A single lysine stood out on the target, a DUF6922 domain-containing protein from the Microgenomates group: three consecutive residues of the starting antibody's light chain hydrogen-bonded to it through their backbones. All structures and binding effects described here came from computational prediction, not laboratory measurement.

Target: MANKLPRRFAKYFWDVDPKKIDLVVNDDYVIKRMLDLSETSGIKWLLKRYGVAKIKQVLRHSRGIKRKTAWFWMNVLNLPKEEIKCLRTPYQSTPFGV

Starting antibody: VH: QVQLQQWGAGLLKPSETLSLTCAVYGGSISSNIWSWIRQPPGKGLEWIGEIDPGVGTYYNPSLKSRVTISVDTSKNQFSLKLSSVTAADTAVYYCARFGSSDGDPLTTNWGQGTLVTVSS VL: DVVMTQSPLSLPVTPGEPASISCRSSQSLLIVPGISLLDWYLQKPGQSPQLLIYLGEDRASGVPDRFSGSGSGTDFTLKISRVEAEDVGVYYCMQSKSNRYTFGQGTKVEIK

A model of the two together, with the target as the first chain:
């Protein structure tokens, strides 16, 4: 239950079976997708489920984040641009199927 | 329920290296971000830094030249080293987990605290 | 750095009476409408800090409903509707929006 994606967010994960998403194993994938596509209620859930520290680390180090999404959250979370890997490396969109 | 238990030497001389260890019970160290916080006697709290195991670390810029946070996954433990201590580093040091454990709502877990005194 | 300023720094209270603690941030902690990265902690005498309120207004697990958080952006308030003897200790606000988490100075709540 705690490791399953809430049904209301399944619409953001059209490329996989959302019932197979594990919130611990697939944390990077879930965080990236929700930051890119969700609205206020999804962002509140994300902060509650993972905490802001984990979200910041995904922004800093993960690959495959859209540049617009990275810029938006960099500004919102007041992160230095030099810490954001995807703003300095080629962008790669790779949703993990699980 | 996640529980944190910490230990390390409580009395140091100036220039020595502070070294503390925190053991994690009731949860996986690999699934969480772990922090160190300190509190000088009679004063407020200061965040030292954090580690996301296998991903990276982030440190308070005022301390980062002297701080190392590391994890030992085989022992389910993480540690703090603070080099070149002075009397200004005298504080109670806490290990902590900020954020969610197994769902809702957000919780935190803190170790019991270790007083570290730096003397002459 | 984001400076967190609490007021008052000392708050003597009578059991059964309400209490209110203010926290002001030097920068906005808002990230999306309705969500601010502001937490409240209580450190009871001789204990480690414990989370009371997160995201400005949400109670942590096991926290009694006499505790409530409000405010947005730069100005936040923690209220205790009826203070109990077990509520004594030092209350801290903390921001987690910036790269360096910072705490307010603390508000010592004690029975007068």
């Amino acid at each position: 239950m705690a490791n399953k994606l809430p049904r209301r967010f399944a619409k953001y994960f059209w490329d996989v079976d959302p019932k197979k998403i594990d919130l611990v194993v697939n944390d990077d994938y879930v965080i990236k997708r929700m930051l890119d596509l969700s609205e206020t209620s999804g962002i509140k859930w994300l902060l509650k489920r993972y905490g802001v520290a984990k979200i910041k680390q995904v922004l800093r180090h993960s690959r495959g984040i859209k540049r617009k999404t990275a810029w938006f959250w960099m500004n919102v979370l007041n992160l230095p641009k030099e810490e954001i890997k995807c703003l300095r490396t080629p962008y790669q969109s790779t949703p993990f199927g699980v | 329920q996640v529980q944190l238990q910490q230990w390390g030497a409580g009395l140091l001389k100036p220039s020595e290296t502070l070294s503390l260890t925190c053991a994690v019970y009731g949860g996986s160290i690999s699934s969480n971000i772990w922090s160190w916080i300190r509190q000088p006697p009679g004063k407020g709290l200061e965040w030292i830094g954090e580690i996301d195991p296998g991903v990276g670390t982030y440190y308070n810029p005022s301390l980062k030249s002297r701080v190392t946070i590391s994890v030992d996954t085989s022992k389910n433990q993480f540690s703090l080293k603070l080099s070149s201590v002075t009397a200004a580093d005298t504080a109670v040091y806490y290990c902590a987990r900020f954020g969610s454990s197994d769902g809702d709502p957000l919780t935190t877990n803190w170790g019991q605290g270790t007083l570290v005194t730096v003397s002459s | 750095d984001v400076v967190m300023t609490q007021s008052p720094l000392s708050l003597p209270v009578t059991p059964g009476e309400p209490a209110s603690i203010s926290c002001r941030s030097s920068q906005s902690l808002l990230i999306v409408p309705g969500i601010s990265l502001l937490d409240w902690y209580l450190q009871k005498p001789g204990q480690s800090p414990q989370l009371l309120i997160y995201l400005g207004e949400d109670r942590a697990s096991g926290v009694p409903d006499r505790f409530s958080g409000s405010g947005s952006g730069t100005d936040f308030t923690l209220k205790i509707s009826r203070v109990e003897a077990e509520d004594v200790g030092v209350y801290y606000c903390m921001q987690s929006k910036s790269n360096r988490y910072t705490f307010g100075q603390g508000t010592k709540v004690e029975i007068k």

Numbering is sequential along each chain. Antibody residues are marked heavy or light; all others are the target's.

## Step 1

Heavy I33L and light I31V changed isoleucines that lay against Ala53 and Lys54, and against Leu47 and Val76, respectively. Computed binding hardly moved, so the start remained the current lead. The replacements kept only Ala53 and Val76, suggesting that the other two contacts were dispensable.

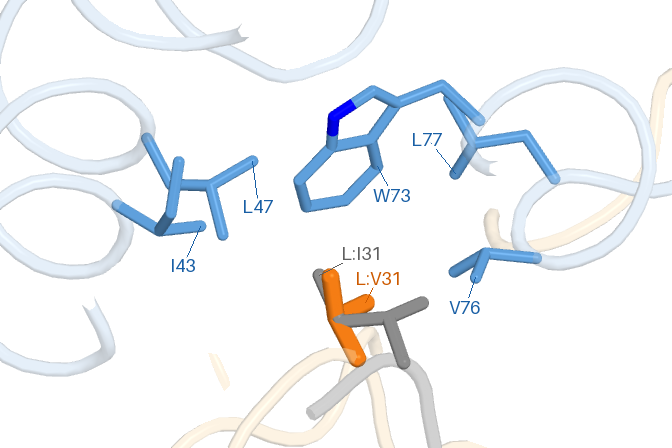
Light I31V near Leu47 and Val76, with the old side chain gray, the new one orange and target residues blue. In every panel, a dashed line is a polar contact in that particular model; the discussion ignores those that don't recur across predictions.

## Step 2

Heavy G54Y replaced a glycine without steady contacts, and light K97R a lysine whose backbone bonded to Lys56. The pair was predicted to strengthen binding and became the current lead. Light Arg97 hydrogen-bonded to the backbones of Asn75 and Val76 and rested on Leu77, while the tyrosine found no stable partner. Arginine's multiple donors probably suited the backbone carbonyls at this helix end.

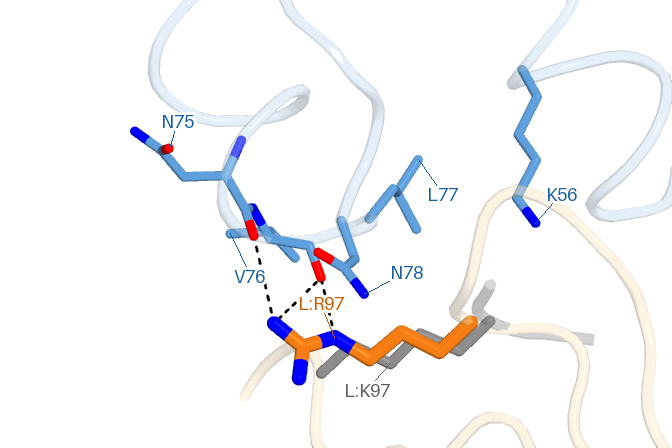
Light K97R with Lys56 and Asn75 through Asn78.

## Step 3

Heavy V55G and Y58I altered contacts with His61, Arg60 and Glu83, light V32L altered one with Trp73, and light R97K removed the arginine at Asn75 and Val76. The set was predicted to be tolerated but was not kept. Light Leu32 added Thr40 and Ile43, perhaps offsetting losses at heavy Gly55 and light Lys97.

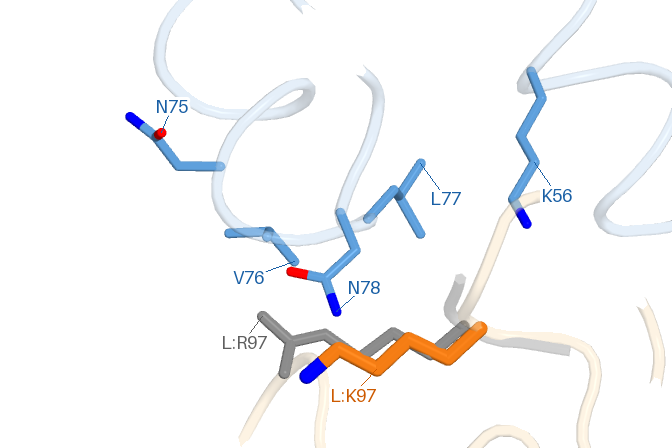
Light R97K with Lys56, Asn75 and Val76.

## Step 4

Heavy P53K changed a proline without steady contacts, and heavy L106Y a leucine on Lys48. Heavy Y58I, at Arg60 and Glu83, and light V32L, at Trp73, recurred. Computed binding went up, and all four entered the current lead. Heavy Lys53 formed salt bridges with Asp27 and Asp28, heavy Tyr106 bonded to the Leu47 backbone, and light Leu32 covered Thr40 and Ile43. Any of these could have helped; heavy Ile58 simply retained its partners.

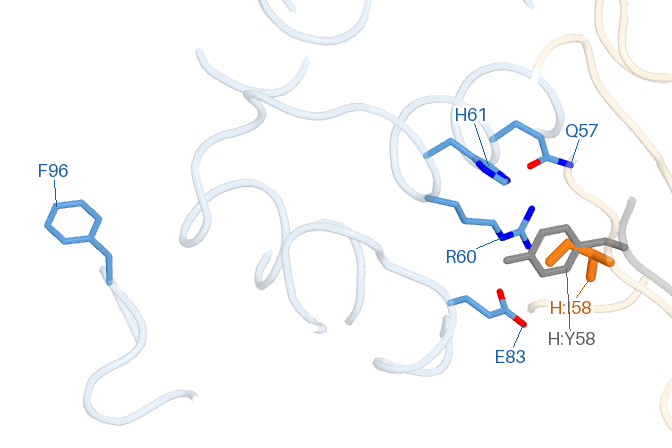
Heavy Y58I near Arg60 and Glu83.

## Step 5

Heavy S31R changed a serine grazing Val24 and Lys54, light D58E an aspartate paired with Lys44, and light R100P an arginine without a steady partner. Predicted binding stayed level, and the current lead stood. Light Glu58 paired with both Lys44 and Lys48, and heavy Arg31 bonded to the Val24 backbone, but heavy Lys53 lost its salt bridges, possibly cancelling the gains.

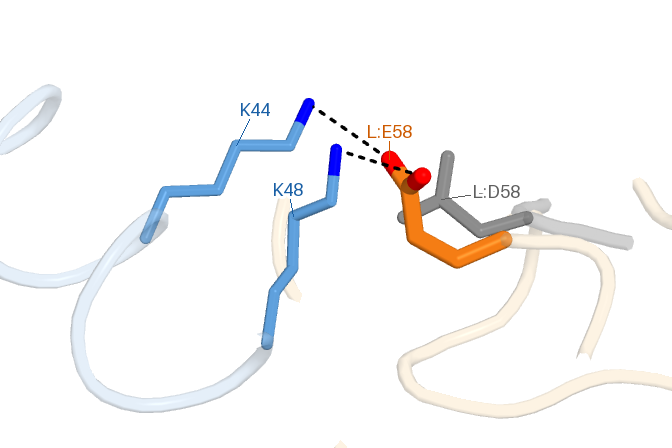
Light D58E with Lys44 and Lys48.

## Step 6

Heavy S31E and G103Y changed marginal contacts, heavy Y106W the tyrosine at Leu47, Lys48 and Gly51, and light N99R an asparagine at Pro80 and Glu83. The variant was inferior by the score and was dropped. Heavy Trp106 bonded to two target backbones and light Arg99 paired with Glu83, yet heavy Lys53 lost its bridges. No single cause was evident.

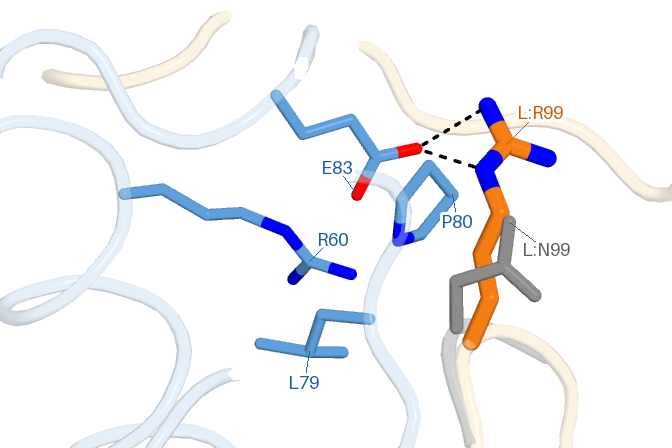
Light N99R near Pro80 and Glu83.

## Step 7

Heavy D52S and D102L removed acids touching Gln57 and Val24, light N99S changed the neighbor of Pro80 and Glu83, and light Y101H a tyrosine brushing Ala53 and Lys56. With computed binding essentially unchanged, none was kept. Heavy Ser52 still met Gln57 and light Ser99 still bonded to Glu83, so smaller polar residues apparently sufficed.

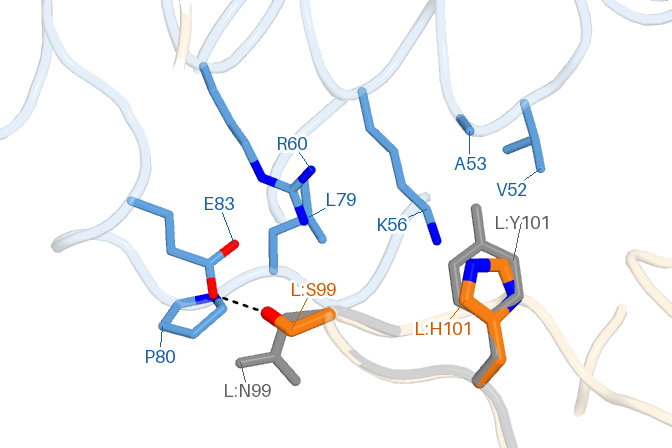
Light N99S and Y101H with Ala53, Lys56, Pro80 and Glu83.

## Step 8

Light I31L changed the isoleucine on Val76, and light Y101R the tyrosine skimming Ala53 and Lys56. They were predicted to weaken binding sharply and were discarded. Light Leu31 added Leu47 and Leu77, but light Arg101 found no partner and heavy Glu50 lost its salt bridge to Arg60. Extra positive charge may have suited this basic surface poorly.

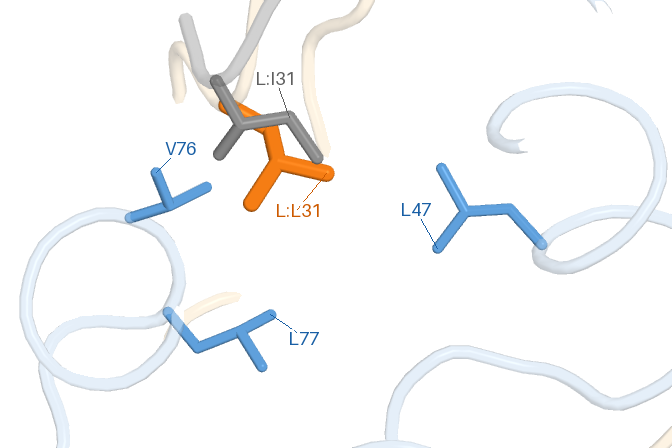
Light I31L with Leu47, Val76 and Leu77.

## Step 9

Heavy E50K reversed a charge engaging Arg60 and Gln57, and light R97G removed the side chain at Asn75, Val76 and Leu77. Computed binding fell steeply, ruling the pair out. The antibody shifted to another pose, with neither new residue making firm contact. Repulsion from Arg60 and the missing hydrogen bonds were both plausible causes.

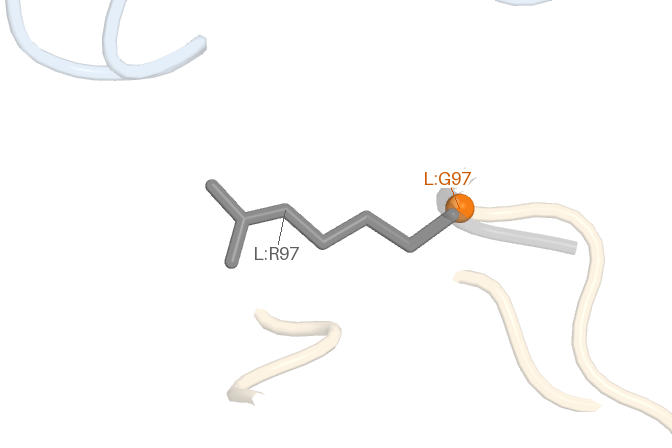
Light R97G, with the earlier antibody overlaid on the new pose.

## Step 10

Heavy F98I changed a ring grazing Gly51 and Ala53, heavy P105Q a proline against Arg49 through Gly51, and light N99D the asparagine bonded to Glu83. Predicted to improve binding, this variant became the current lead. The new residues did not explain why: both heavy ones made only faint contact, and light Asp99 sat near the like-charged Glu83. The benefit may have arisen elsewhere, as heavy Asp52 bonded to Gln57 and heavy Val55 settled against Gln57 and Arg60.

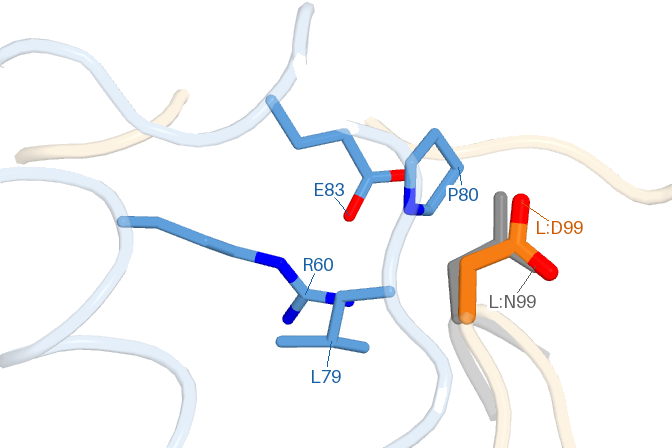
Light N99D near Arg60, Pro80 and Glu83.

## Step 11

Heavy V55G removed the valine on Gln57 and Arg60, heavy G103S changed a glycine bonded to Arg49, and heavy Y106L the ring over Leu47 and Gly51. The trio was predicted to be damaging and was rejected. Heavy Gly55 lost contact, heavy Ser103 only brushed the target, and heavy Leu106 moved to Lys48. Thinner packing probably contributed.

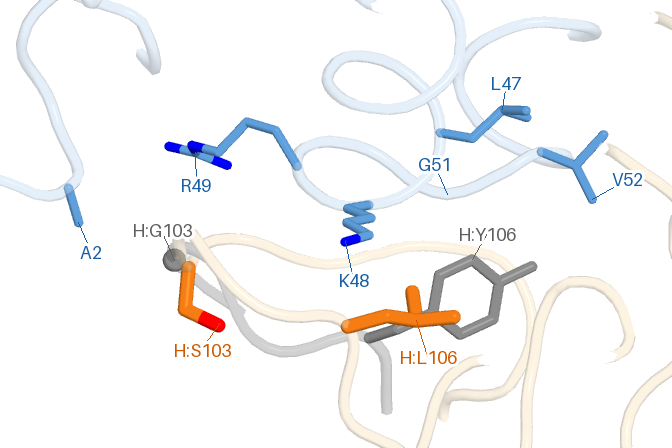
Heavy Y106L and G103S with Leu47, Lys48, Arg49 and Gly51.

## Step 12

Heavy D104G removed the acid paired with Arg49, light Y54K a framework ring on Lys48, and light S98L a serine whose backbone bonded to Lys56 and Leu77. Computed binding went down, leaving the current lead in place. Light Lys54 bonded to the Lys48 backbone and light Leu98 met Asn78, apparently too little to replace the lost polar contacts.

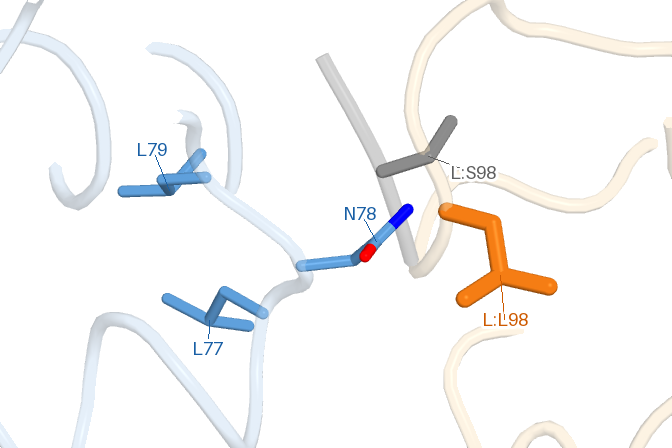
Light S98L with Leu77, Asn78 and Leu79.

## Step 13

Heavy E50D shortened the partner of Arg60, heavy Y54G removed a ring on Gln57 and His61, heavy Y106F changed the ring on Leu47 and Gly51, and light S98Y the serine at Lys56 and Leu77. The set was predicted to impair binding and was dropped. Heavy Asp50 seemed too short to reach Arg60, heavy Gly54 lost contact, and heavy Phe106 and light Tyr98 met only Lys48 and Asn78, respectively.

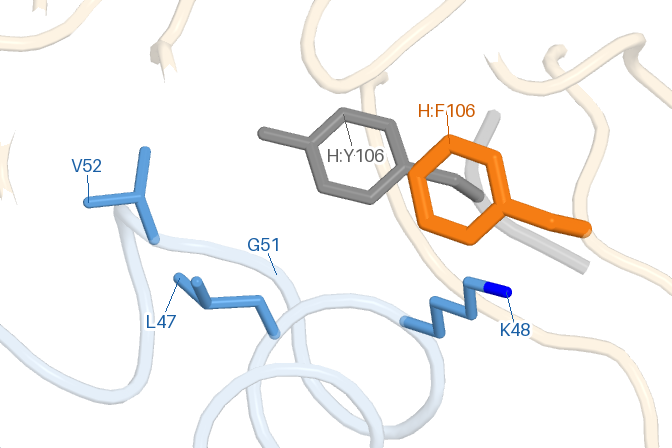
Heavy Y106F with Leu47, Lys48 and Gly51.

## Step 14

Heavy Y54G and Y106L and light R97K reverted residues contacting His61, Leu47 and Val76, among others, while light D58E lengthened the acid at Lys44 and Lys48. The current lead remained superior by the score. Light Glu58 kept both salt bridges, so the reversions were likelier causes: they removed two rings and the arginine's hydrogen bonds.

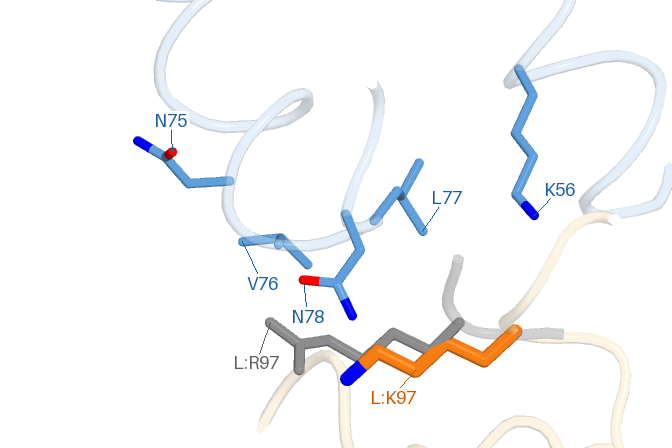
Light R97K beside Lys56 and Asn75 through Asn78.

## Step 15

Heavy G99R replaced a glycine bonded backbone to backbone with Val52 and Ala53, and light S98T the serine at Lys56 and Leu77. A large drop in computed binding excluded both. The replacements made only glancing contacts, suggesting that added bulk prevented the close approach that backbone hydrogen bonds require.

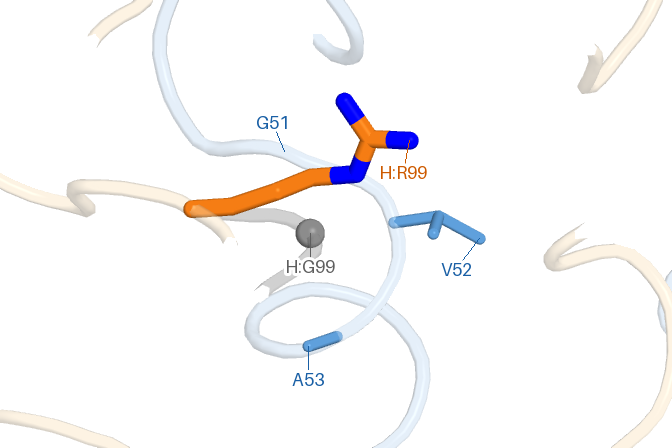
Heavy G99R with Gly51, Val52 and Ala53.

## Step 16

Heavy V55E changed the valine on Gln57 and Arg60, and light S98Q the serine bonded to Lys56 and Leu77. Binding was predicted to weaken, and neither was kept. Heavy Glu55 found no steady partner, and light Gln98 bonded to Asn78 instead, probably a poor trade for the original packing and backbone bonds.

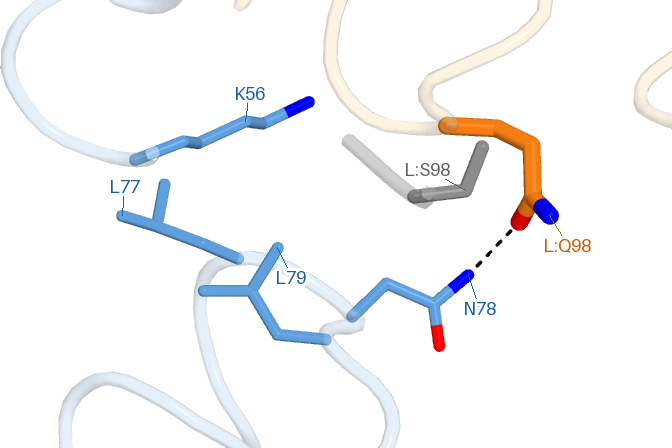
Light S98Q with Lys56, Leu77 and Asn78.

## Step 17

Heavy S100N changed a serine skimming Tyr50, Gly51 and Ala53, and light I31Y the isoleucine on Val76 and Leu77. Far inferior by the score, the pair was discarded. Heavy Asn100 remained marginal, while light Tyr31 kept only Val76 and its loop neighbors lost Thr40. The ring may have displaced CDR-L1.

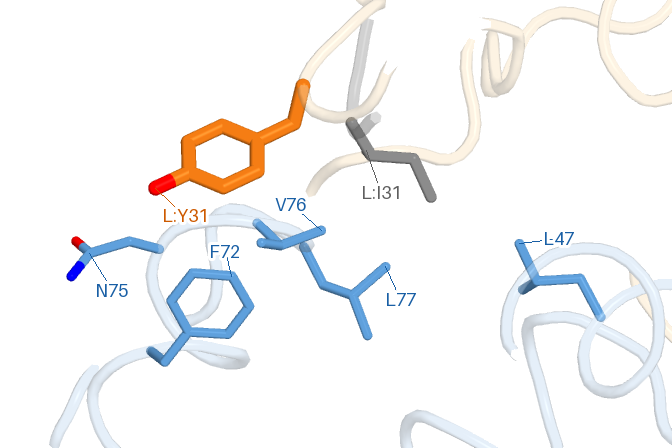
Light I31Y near Leu47, Val76 and Leu77.

## Step 18

Heavy I33S changed an isoleucine on Ala53 and Gln57, alongside light Q27N, Y54K and S96Y, whose original residues brushed Asn78, lay on Lys48 and bonded to Lys56, respectively. The set was predicted to be severely damaging and was rejected. Light Tyr96 kept its backbone bond and added Val52, but the other three made little or no contact, pointing to lost packing as a possible cause.

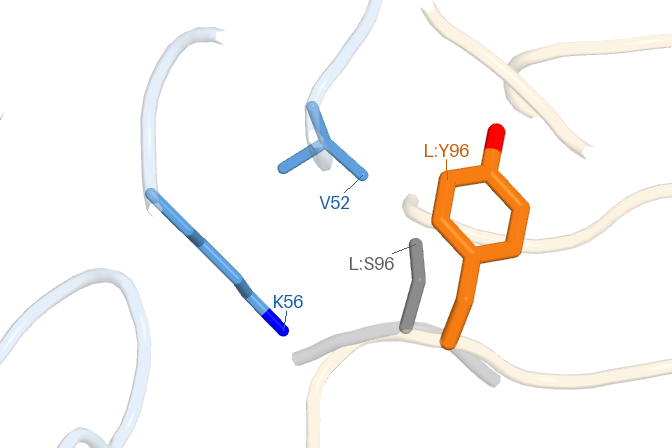
Light S96Y with Val52 and Lys56.

## The resulting design

The best design came from step 10 and was predicted to bind far better than the start. It carried heavy P53K, G54Y, Y58I, F98I, P105Q and L106Y, with light V32L, K97R and N99D.

Final antibody: VH: QVQLQQWGAGLLKPSETLSLTCAVYGGSISSNIWSWIRQPPGKGLEWIGEIDKYVGTIYNPSLKSRVTISVDTSKNQFSLKLSSVTAADTAVYYCARIGSSDGDQYTTNWGQGTLVTVSS VL: DVVMTQSPLSLPVTPGEPASISCRSSQSLLILPGISLLDWYLQKPGQSPQLLIYLGEDRASGVPDRFSGSGSGTDFTLKISRVEAEDVGVYYCMQSRSDRYTFGQGTKVEIK

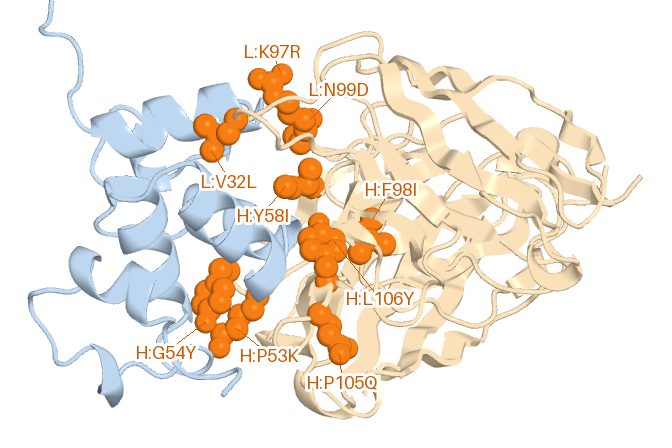
The final complex, with the target pale blue, the antibody pale orange and side chains differing from the start as orange spheres.

Because mutations came in groups, individual preferences remained inferences. The predictions favored small residues where the antibody backbone met the target: heavy Gly99 at Val52 and Ala53, and light Ser98 at Lys56 and Leu77. They also favored light Arg97 at the Asn75 and Val76 backbones, although lysine was tolerated in one combination. Acids matched the basic surface, with heavy Glu50 at Arg60, heavy Asp104 at Arg49, and light Asp58 or Glu58 at Lys44 and Lys48.

For packing, the predictions favored aliphatic side chains at heavy Ile33 and Val55 and light Ile31 and Leu32, with rings at heavy Tyr54 and Tyr106 and light Tyr54. They disfavored combinations that enlarged heavy Gly99 or light Ser98, replaced light Ile31 with leucine or tyrosine, or put positive charge in place of heavy Glu50, light Tyr54 or light Tyr101.